Researcher: The target is an integron gene cassette protein from Xanthomonadales.

Target sequence: MGEYWFTSTLFEIEPGEDEEINPRRYGRQLAVWLKAKLEERGYRIEPAIAEDWGRCLICSREPFMLWVGCGNVVDYDAAQPGDAPPAKENVVWHCFSTAEIPLLKRLFKRPDTSFALSKLDEDLRTILSQEPKISLVAQP

Starting minibinder: NLPGETYEERMKREYDGYKAIYDRLAARAIRAAEEVRARGDEAELDRVIDAYDAPLGEIAAKMRKFEMYPRMR

Predicted structure:
């Protein structure tokens, strides 16, 4: 499982974007961008799923769920309706790759996730590292 | 909210509720799948897996938000 934190000027915060899910929860343009980059590498990505923690990009549902989660780091103690959005260059973005096996399939069929997850992590790392406007940072 | 309950206390209470439901269904699912596997019917085993993994997945999705909030902070 790979996890990355980064800053970038690529991802605009759109007016009212955080009213759909939670205050201060952004990342619509990041999800669109990541979906496109993964599709360039051969993935078929379902439309992004908005969750109350961020956005989910499903890469595959069979033989197990392979997906990328993404969003911004949020200080929930400071998040309030009506606050001005942060300047885009001050947002810390977060994304990660993961595989989920449903309980019984995990116990009784034991699919091996390691190759698919390692490949997805490698693709994600490459996408983020090759973009000049993305700066990888330490976990905040 | 219960009176005097913090946000963290409410999140834990709600998580514990879903986890209790999940654990009950998971125990039933495991027993059903073990009985089918003992009979050696692989087609029936696949059907039992699919039948139980669907509702287990729905409950797990509700639990996931309580796990993901701290991670994405």
């Amino acid at each position: 499982m790979g996890e990355y934190w980064f800053t970038s000027t690529l991802f605009e915060i759109e007016p009212g974007e955080d009213e759909e899910i939670n205050p201060r929860r952004y990342g619509r343009q990041l999800a669109v961008w990541l979906k496109a980059k993964l599709e360039e590498r051969g993935y078929r990505i379902e439309p992004a799923i908005a969750e109350d923690w961020g956005r989910c990009l499903i890469c595959s549902r069979e033989p197990f769920m392979l997906w990328v989660g993404c969003g911004n780091v949020v200080d929930y103690d400071a998040a309030q309706p009506g606050d001005a959005p942060p300047a885009k260059e001050n947002v810390v973005w977060h994304c990660f790759s993961t595989a989920e096996i449903p309980l019984l399939k995990r116990l009784f069929k034991r699919p091996d996730t390691s190759f698919a997850l390692s490949k997805l992590d490698e693709d994600l790392r490459t996408i983020l590292s090759q973009e000049p406007k993305i700066s990888l940072v330490a976990q905040p | 909210n219960l009176p005097g309950e913090t946000y963290e206390e409410r999140m834990k209470r709600e998580y514990d509720g879903y986890k209790a439901i999940y654990d009950r269904l998971a125990a039933r699912a495991i027993r059903a799948a073990e009985e089918v596997r003992a009979r050696g019917d692989e087609a029936e085993l696949d059907r039992v897996i699919d039948a139980y993994d669907a509702p287990l997945g729905e409950i797990a999705a509700k639990m996931r938000k309580f796990e993901m909030y701290p991670r994405m902070r």

Modeller: Every structure and binding outcome here is computed rather than measured.

Researcher: Will R64K/M72K let the binder engage the target more strongly?

Modeller: No, it is predicted to bind less strongly, so the starting design remains the baseline. In helix 2, Lys64 keeps arginine's contact with target Trp67 and salt bridge to Glu100. In the binder's tail, Met72 lies against target Trp53, Gly71 and His94, whereas Lys72 meets Pro140 in a shifted pose. A charge may suit that aromatic patch poorly, but the edits are not separated.

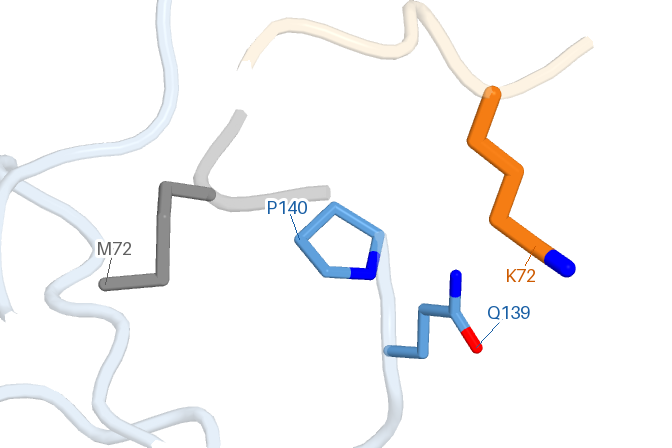
M72K near target Gln139 and Pro140, with the old binder laid onto the new pose, the old side chain gray, the new one orange and target residues blue. Here and below, any dashes link polar atoms that lie close in one sampled model; a bond that most other predictions lack is treated as absent in the text.

Researcher: Does A29S/V48Y make a better or a worse binder?

Modeller: Neither; predicted binding stays comparable, and the baseline stands. Ser29 in helix 1 touches target Leu104 as alanine does. Position 48 in helix 2 only grazes that leucine, even as tyrosine.

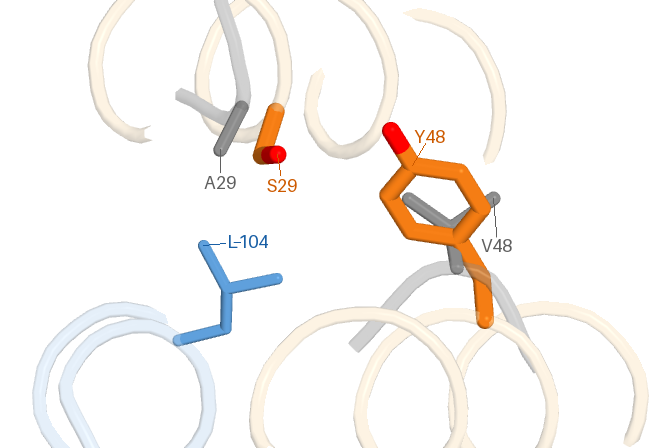
A29S/V48Y beside target Leu104.

Researcher: Would I30F/Y69E disrupt binding?

Modeller: No, modelled binding looks undisturbed, though neither edit is kept. Phe30 in helix 1 reaches target Phe108 as well as Leu107. In the tail, Glu69 trades tyrosine's hydrogen bond to target Asn22 for one to Tyr76 and a salt bridge with Arg25. The gains and losses may cancel.

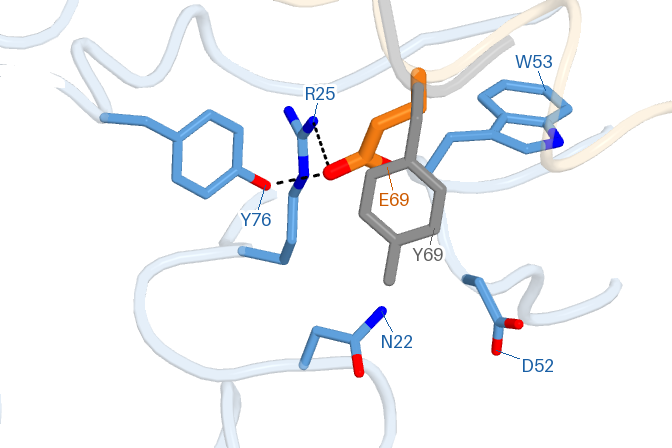
Y69E among target Asn22, Arg25, Asp52, Trp53 and Tyr76.

Researcher: What is R37H/E67A likely to do to binding?

Modeller: Likely enhance it, by prediction, and this becomes the baseline. His37 in helix 1 retains the contact with target Phe108. Just past helix 2, Ala67 brushes target Trp53, where glutamate has no lasting partner. The pose shifts, bringing binder Tyr7 against target Asn22, Asp52 and Tyr76, while binder Met68 leaves Trp53 and Phe96. Either edit could be responsible.

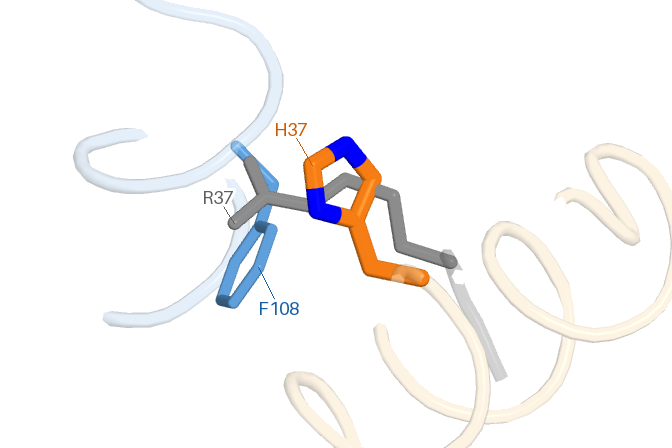
R37H beside target Phe108.

Researcher: How does A33I look for binding?

Modeller: Poor; predicted binding deteriorates sharply, and the edit is dropped. Ala33 in helix 1 nestles against target Leu104 and Phe108, but isoleucine keeps only Phe108. The binder moves, and its distant Tyr7 and Arg10 lose their bonds to target Asp52. The branched side chain is probably too bulky here.

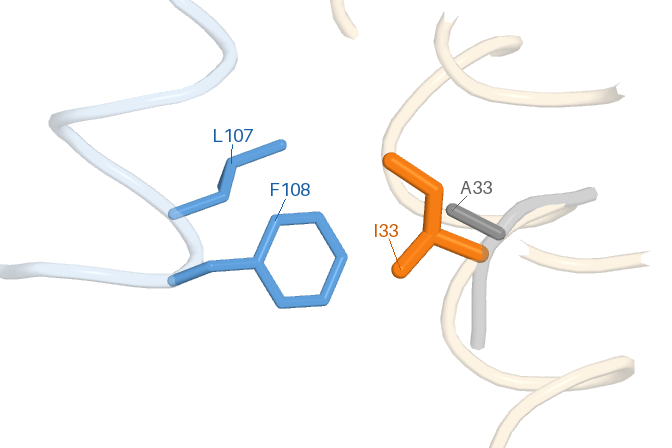
A33I near target Leu107 and Phe108, with the old binder overlaid on the new pose.

Researcher: Should I prioritize R64S when choosing which binders to make?

Modeller: No, deprioritize it; computed binding falls, so Arg64 stays. Arginine rests against target Met65 and Trp67, pairs with Glu100 and makes a backbone hydrogen bond to Trp53. Serine merely skims Trp53, presumably lacking both the reach and the charge.

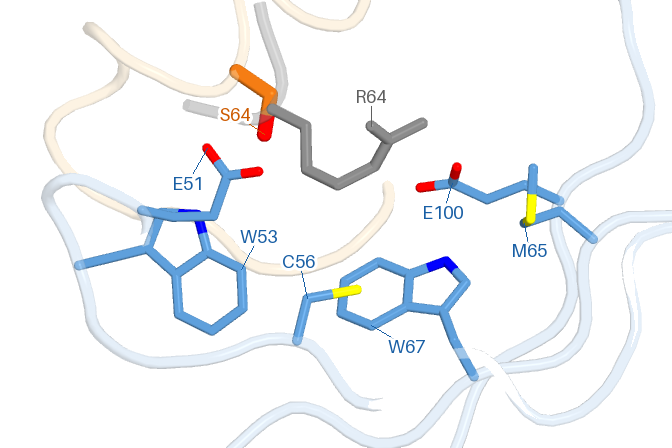
R64S among target Trp53, Met65, Trp67 and Glu100.

Researcher: Will A33V/M72H strengthen the binder's hold?

Modeller: No, the predicted hold is weaker, and the baseline stays. Val33 preserves alanine's contacts with target Leu104 and Phe108, and position 72 has no stable partner before or after. Binder Ile30 loses target Leu103, and binder Leu45 loses Phe108, although other contacts form. Crowding at 33 would fit the isoleucine result, but His72 may also contribute.

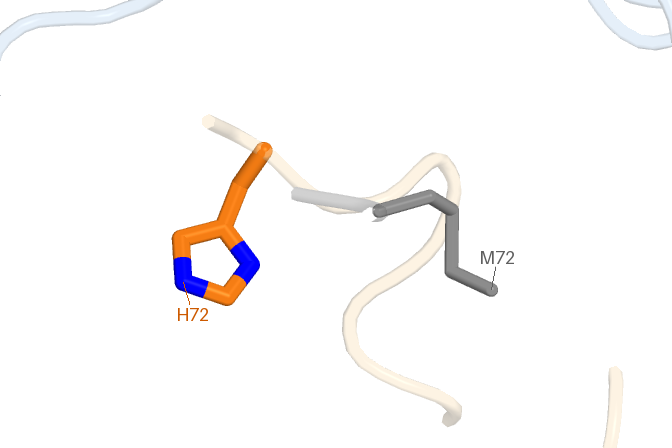
M72H, with the old binder overlaid on the new pose and no target residue close enough to draw.

Researcher: Is the binder better or worse with R10S/I49A?

Modeller: Far worse in the prediction, so both edits are discarded. In helix 1, Ser10 gives up arginine's salt bridge to target Asp52 and hydrogen bond to Asn22. In helix 2, Ala49 still touches target Leu104 but no longer reaches Lys105 or Lys109. The pose shifts, plausibly because separate parts of the interface loosen together.

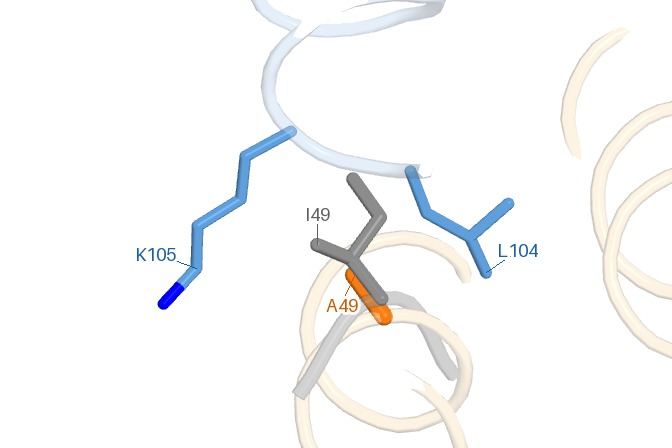
I49A near target Leu104 and Lys105, with the old binder overlaid on the new pose.

Researcher: Would M72W disrupt binding?

Modeller: Yes, predicted binding is disrupted, so Met72 stays. Neither residue holds onto the target in this pose. Binder Lys65 loses its backbone hydrogen bond with target Asp52, but the local contacts do not explain why.

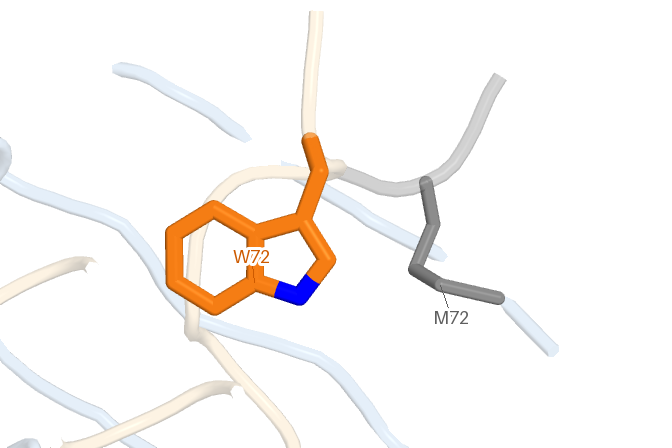
M72W, with the old binder overlaid on the new pose and no target residue within drawing range.

Researcher: What is the likely effect of A26G?

Modeller: It is expected to enhance binding, and it joins the baseline. Alanine and glycine at this helix 1 position both just graze target Leu103, while elsewhere binder Met11 gains contact with target Trp53. Removing the methyl group may let the helix settle differently, though the contacts offer little evidence.

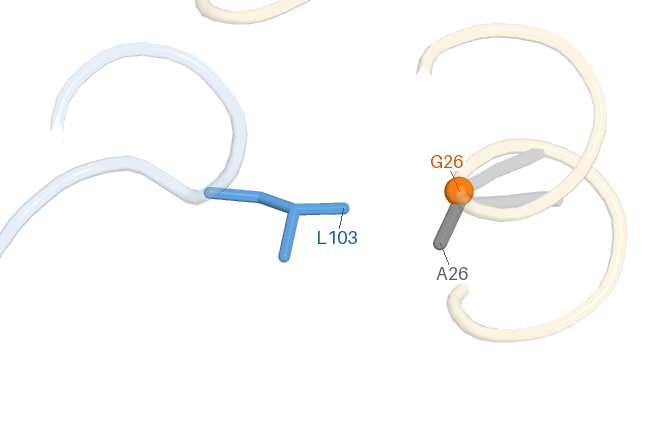
A26G beside target Leu103.

Researcher: How does A29I/I49N look?

Modeller: Poor; modelled binding deteriorates greatly, and neither edit is kept. Both positions still touch target Leu104, but Asn49 loses Lys105 and Lys109. The pose shifts, pulling binder Tyr7 and Arg10 from contacts with target Asn22. Polar asparagine probably fits the lysines' hydrocarbon stems less well than isoleucine, and added bulk at 29 could also interfere.

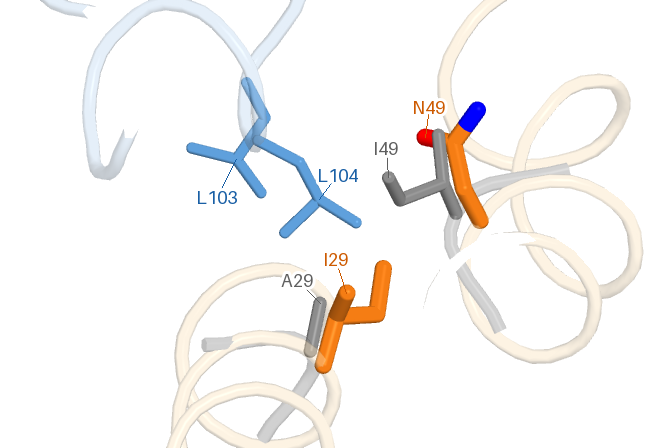
A29I/I49N near target Leu103 and Leu104, with the old binder overlaid on the new pose.

Researcher: Should I prioritize R10Y/D53L?

Modeller: There is no particular reason to; predicted binding is about unchanged, and the baseline stands. Asp53 in helix 2 hydrogen-bonds to the backbone of target Leu103, Leu104 and Lys105, capping the start of their helix. Leucine forfeits those bonds but lies against Pro102 and Lys105. Binder Tyr10 also loses arginine's bonds to target Asn22 and Asp52. Nonpolar contact may compensate, but the tolerance is not well explained.

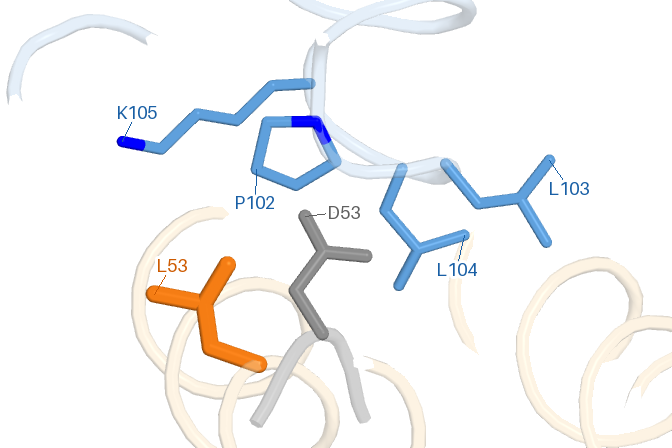
D53L beside target Pro102, Leu103, Leu104 and Lys105.

Researcher: Will Y7P/E9Q let the binder engage more strongly?

Modeller: Yes, more strongly according to the prediction, and this becomes the baseline. Early in helix 1, Pro7 keeps contact with target Tyr76 but loses tyrosine's hydrogen bonds to Asn22 and Asp52. Position 9 has no lasting partner either way. Binder Met68 regains target Trp53 and Phe96. Proline often suits the start of a helix and may leave room for the tail, but neither edit is isolated.

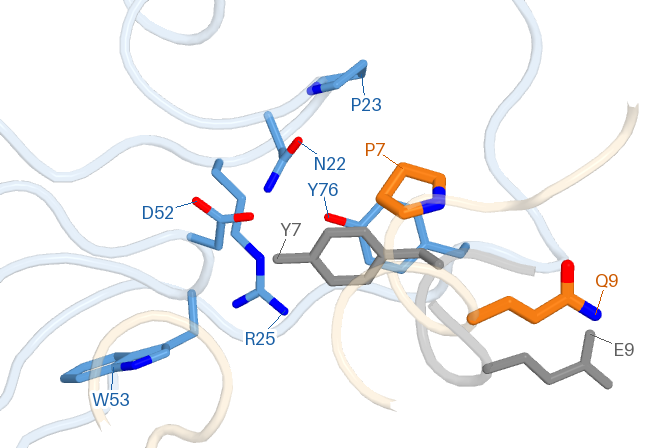
Y7P/E9Q with target Asn22, Asp52, Trp53 and Tyr76.

Researcher: Does R64M make a better or a worse binder?

Modeller: A far worse one by prediction, so arginine stays. Methionine only brushes target Trp67 and Glu100, and the salt bridge and the bond to Trp53 disappear. The pose shifts, with binder Met11, Lys65 and Phe66 losing contacts to target Asp52. A long side chain alone appears insufficient.

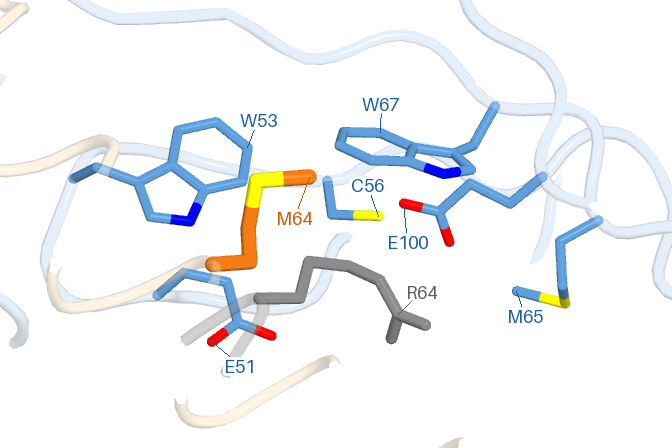
R64M among target Trp53, Met65, Trp67 and Glu100.

Researcher: Would R10K/D53P disrupt binding?

Modeller: Yes, computed binding is severely disrupted, and both edits are dropped. Lys10 fails to keep the salt bridge to target Asp52. Pro53 touches only target Pro102, without the capping bonds. Since R10Y/D53L loses similar bonds at no evident cost, proline distorting helix 2 is a plausible cause, though unproven.

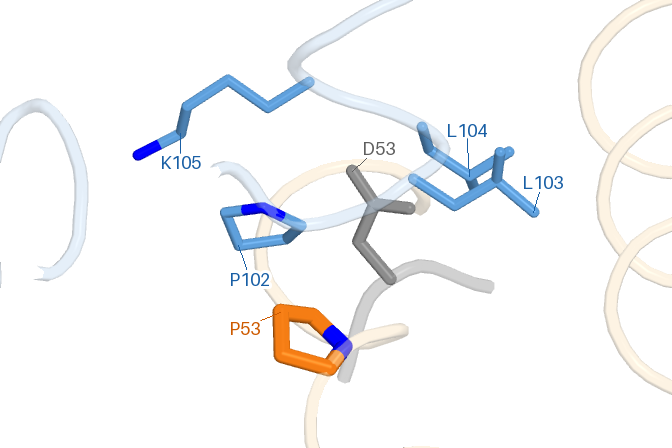
D53P beside target Pro102, Leu103, Leu104 and Lys105.

Researcher: What is A67E/P70E likely to do?

Modeller: Likely diminish binding, the prediction says, so the baseline holds. Ala67's backbone hydrogen bond to target Trp53 and Pro70's light touch on target Trp67 vanish, and neither glutamate finds a partner. In the shifted pose, binder Arg10 and Arg64 lose bonds to target Asp52 and Trp53, respectively. Added negative charge near an acidic surface, or a looser tail, could be responsible.

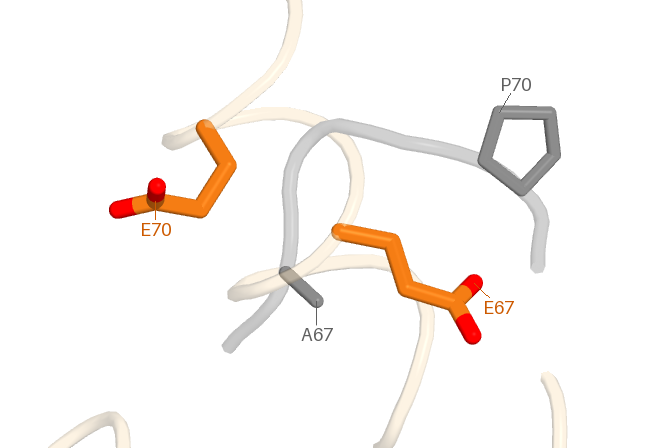
A67E/P70E, with the old binder overlaid on the new pose and no target residue near enough to draw.

Researcher: Which design is best overall?

Modeller: The one carrying Y7P/E9Q/A26G/R37H/E67A. It is predicted to bind far better than the start, with a confidently modelled interface.

Final sequence: NLPGETPEQRMKREYDGYKAIYDRLGARAIRAAEEVHARGDEAELDRVIDAYDAPLGEIAAKMRKFAMYPRMR

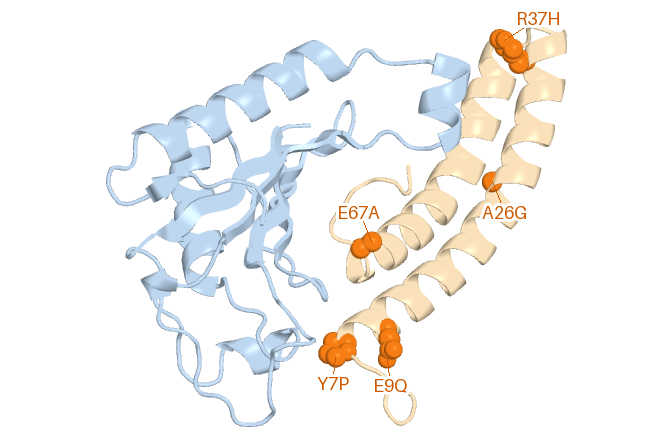
The final complex, with the target pale blue, the binder pale orange and side chains that differ from the start as orange spheres.

Researcher: What does this target want from a binder?

Modeller: The predictions favor covering two regions. Around target Leu103 to Lys109, they favor a close, mostly nonpolar fit from binder Ala29, Ile30, Ala33 and Ile49, with glycine at 26. Binder Glu42 and Asp46 pair with target Lys109. Binder Asp53 caps that target helix, although leucine is tolerated there alongside R10Y.

Around target Asp52, Trp53, Trp67 and Glu100, they favor arginine at binder position 64, which combines reach and positive charge. Binder Arg10 and Lys65 pair with Asp52, while the nonpolar Met11 and Met68 and the backbone of Ala67 engage Trp53.

The predictions argue against isoleucine at 33, serine or methionine at 64, and tryptophan at 72. Less certainly, because the evidence comes from paired edits, they also disfavor small or polar residues at 49, proline at 53, and glutamates at 67 and 70.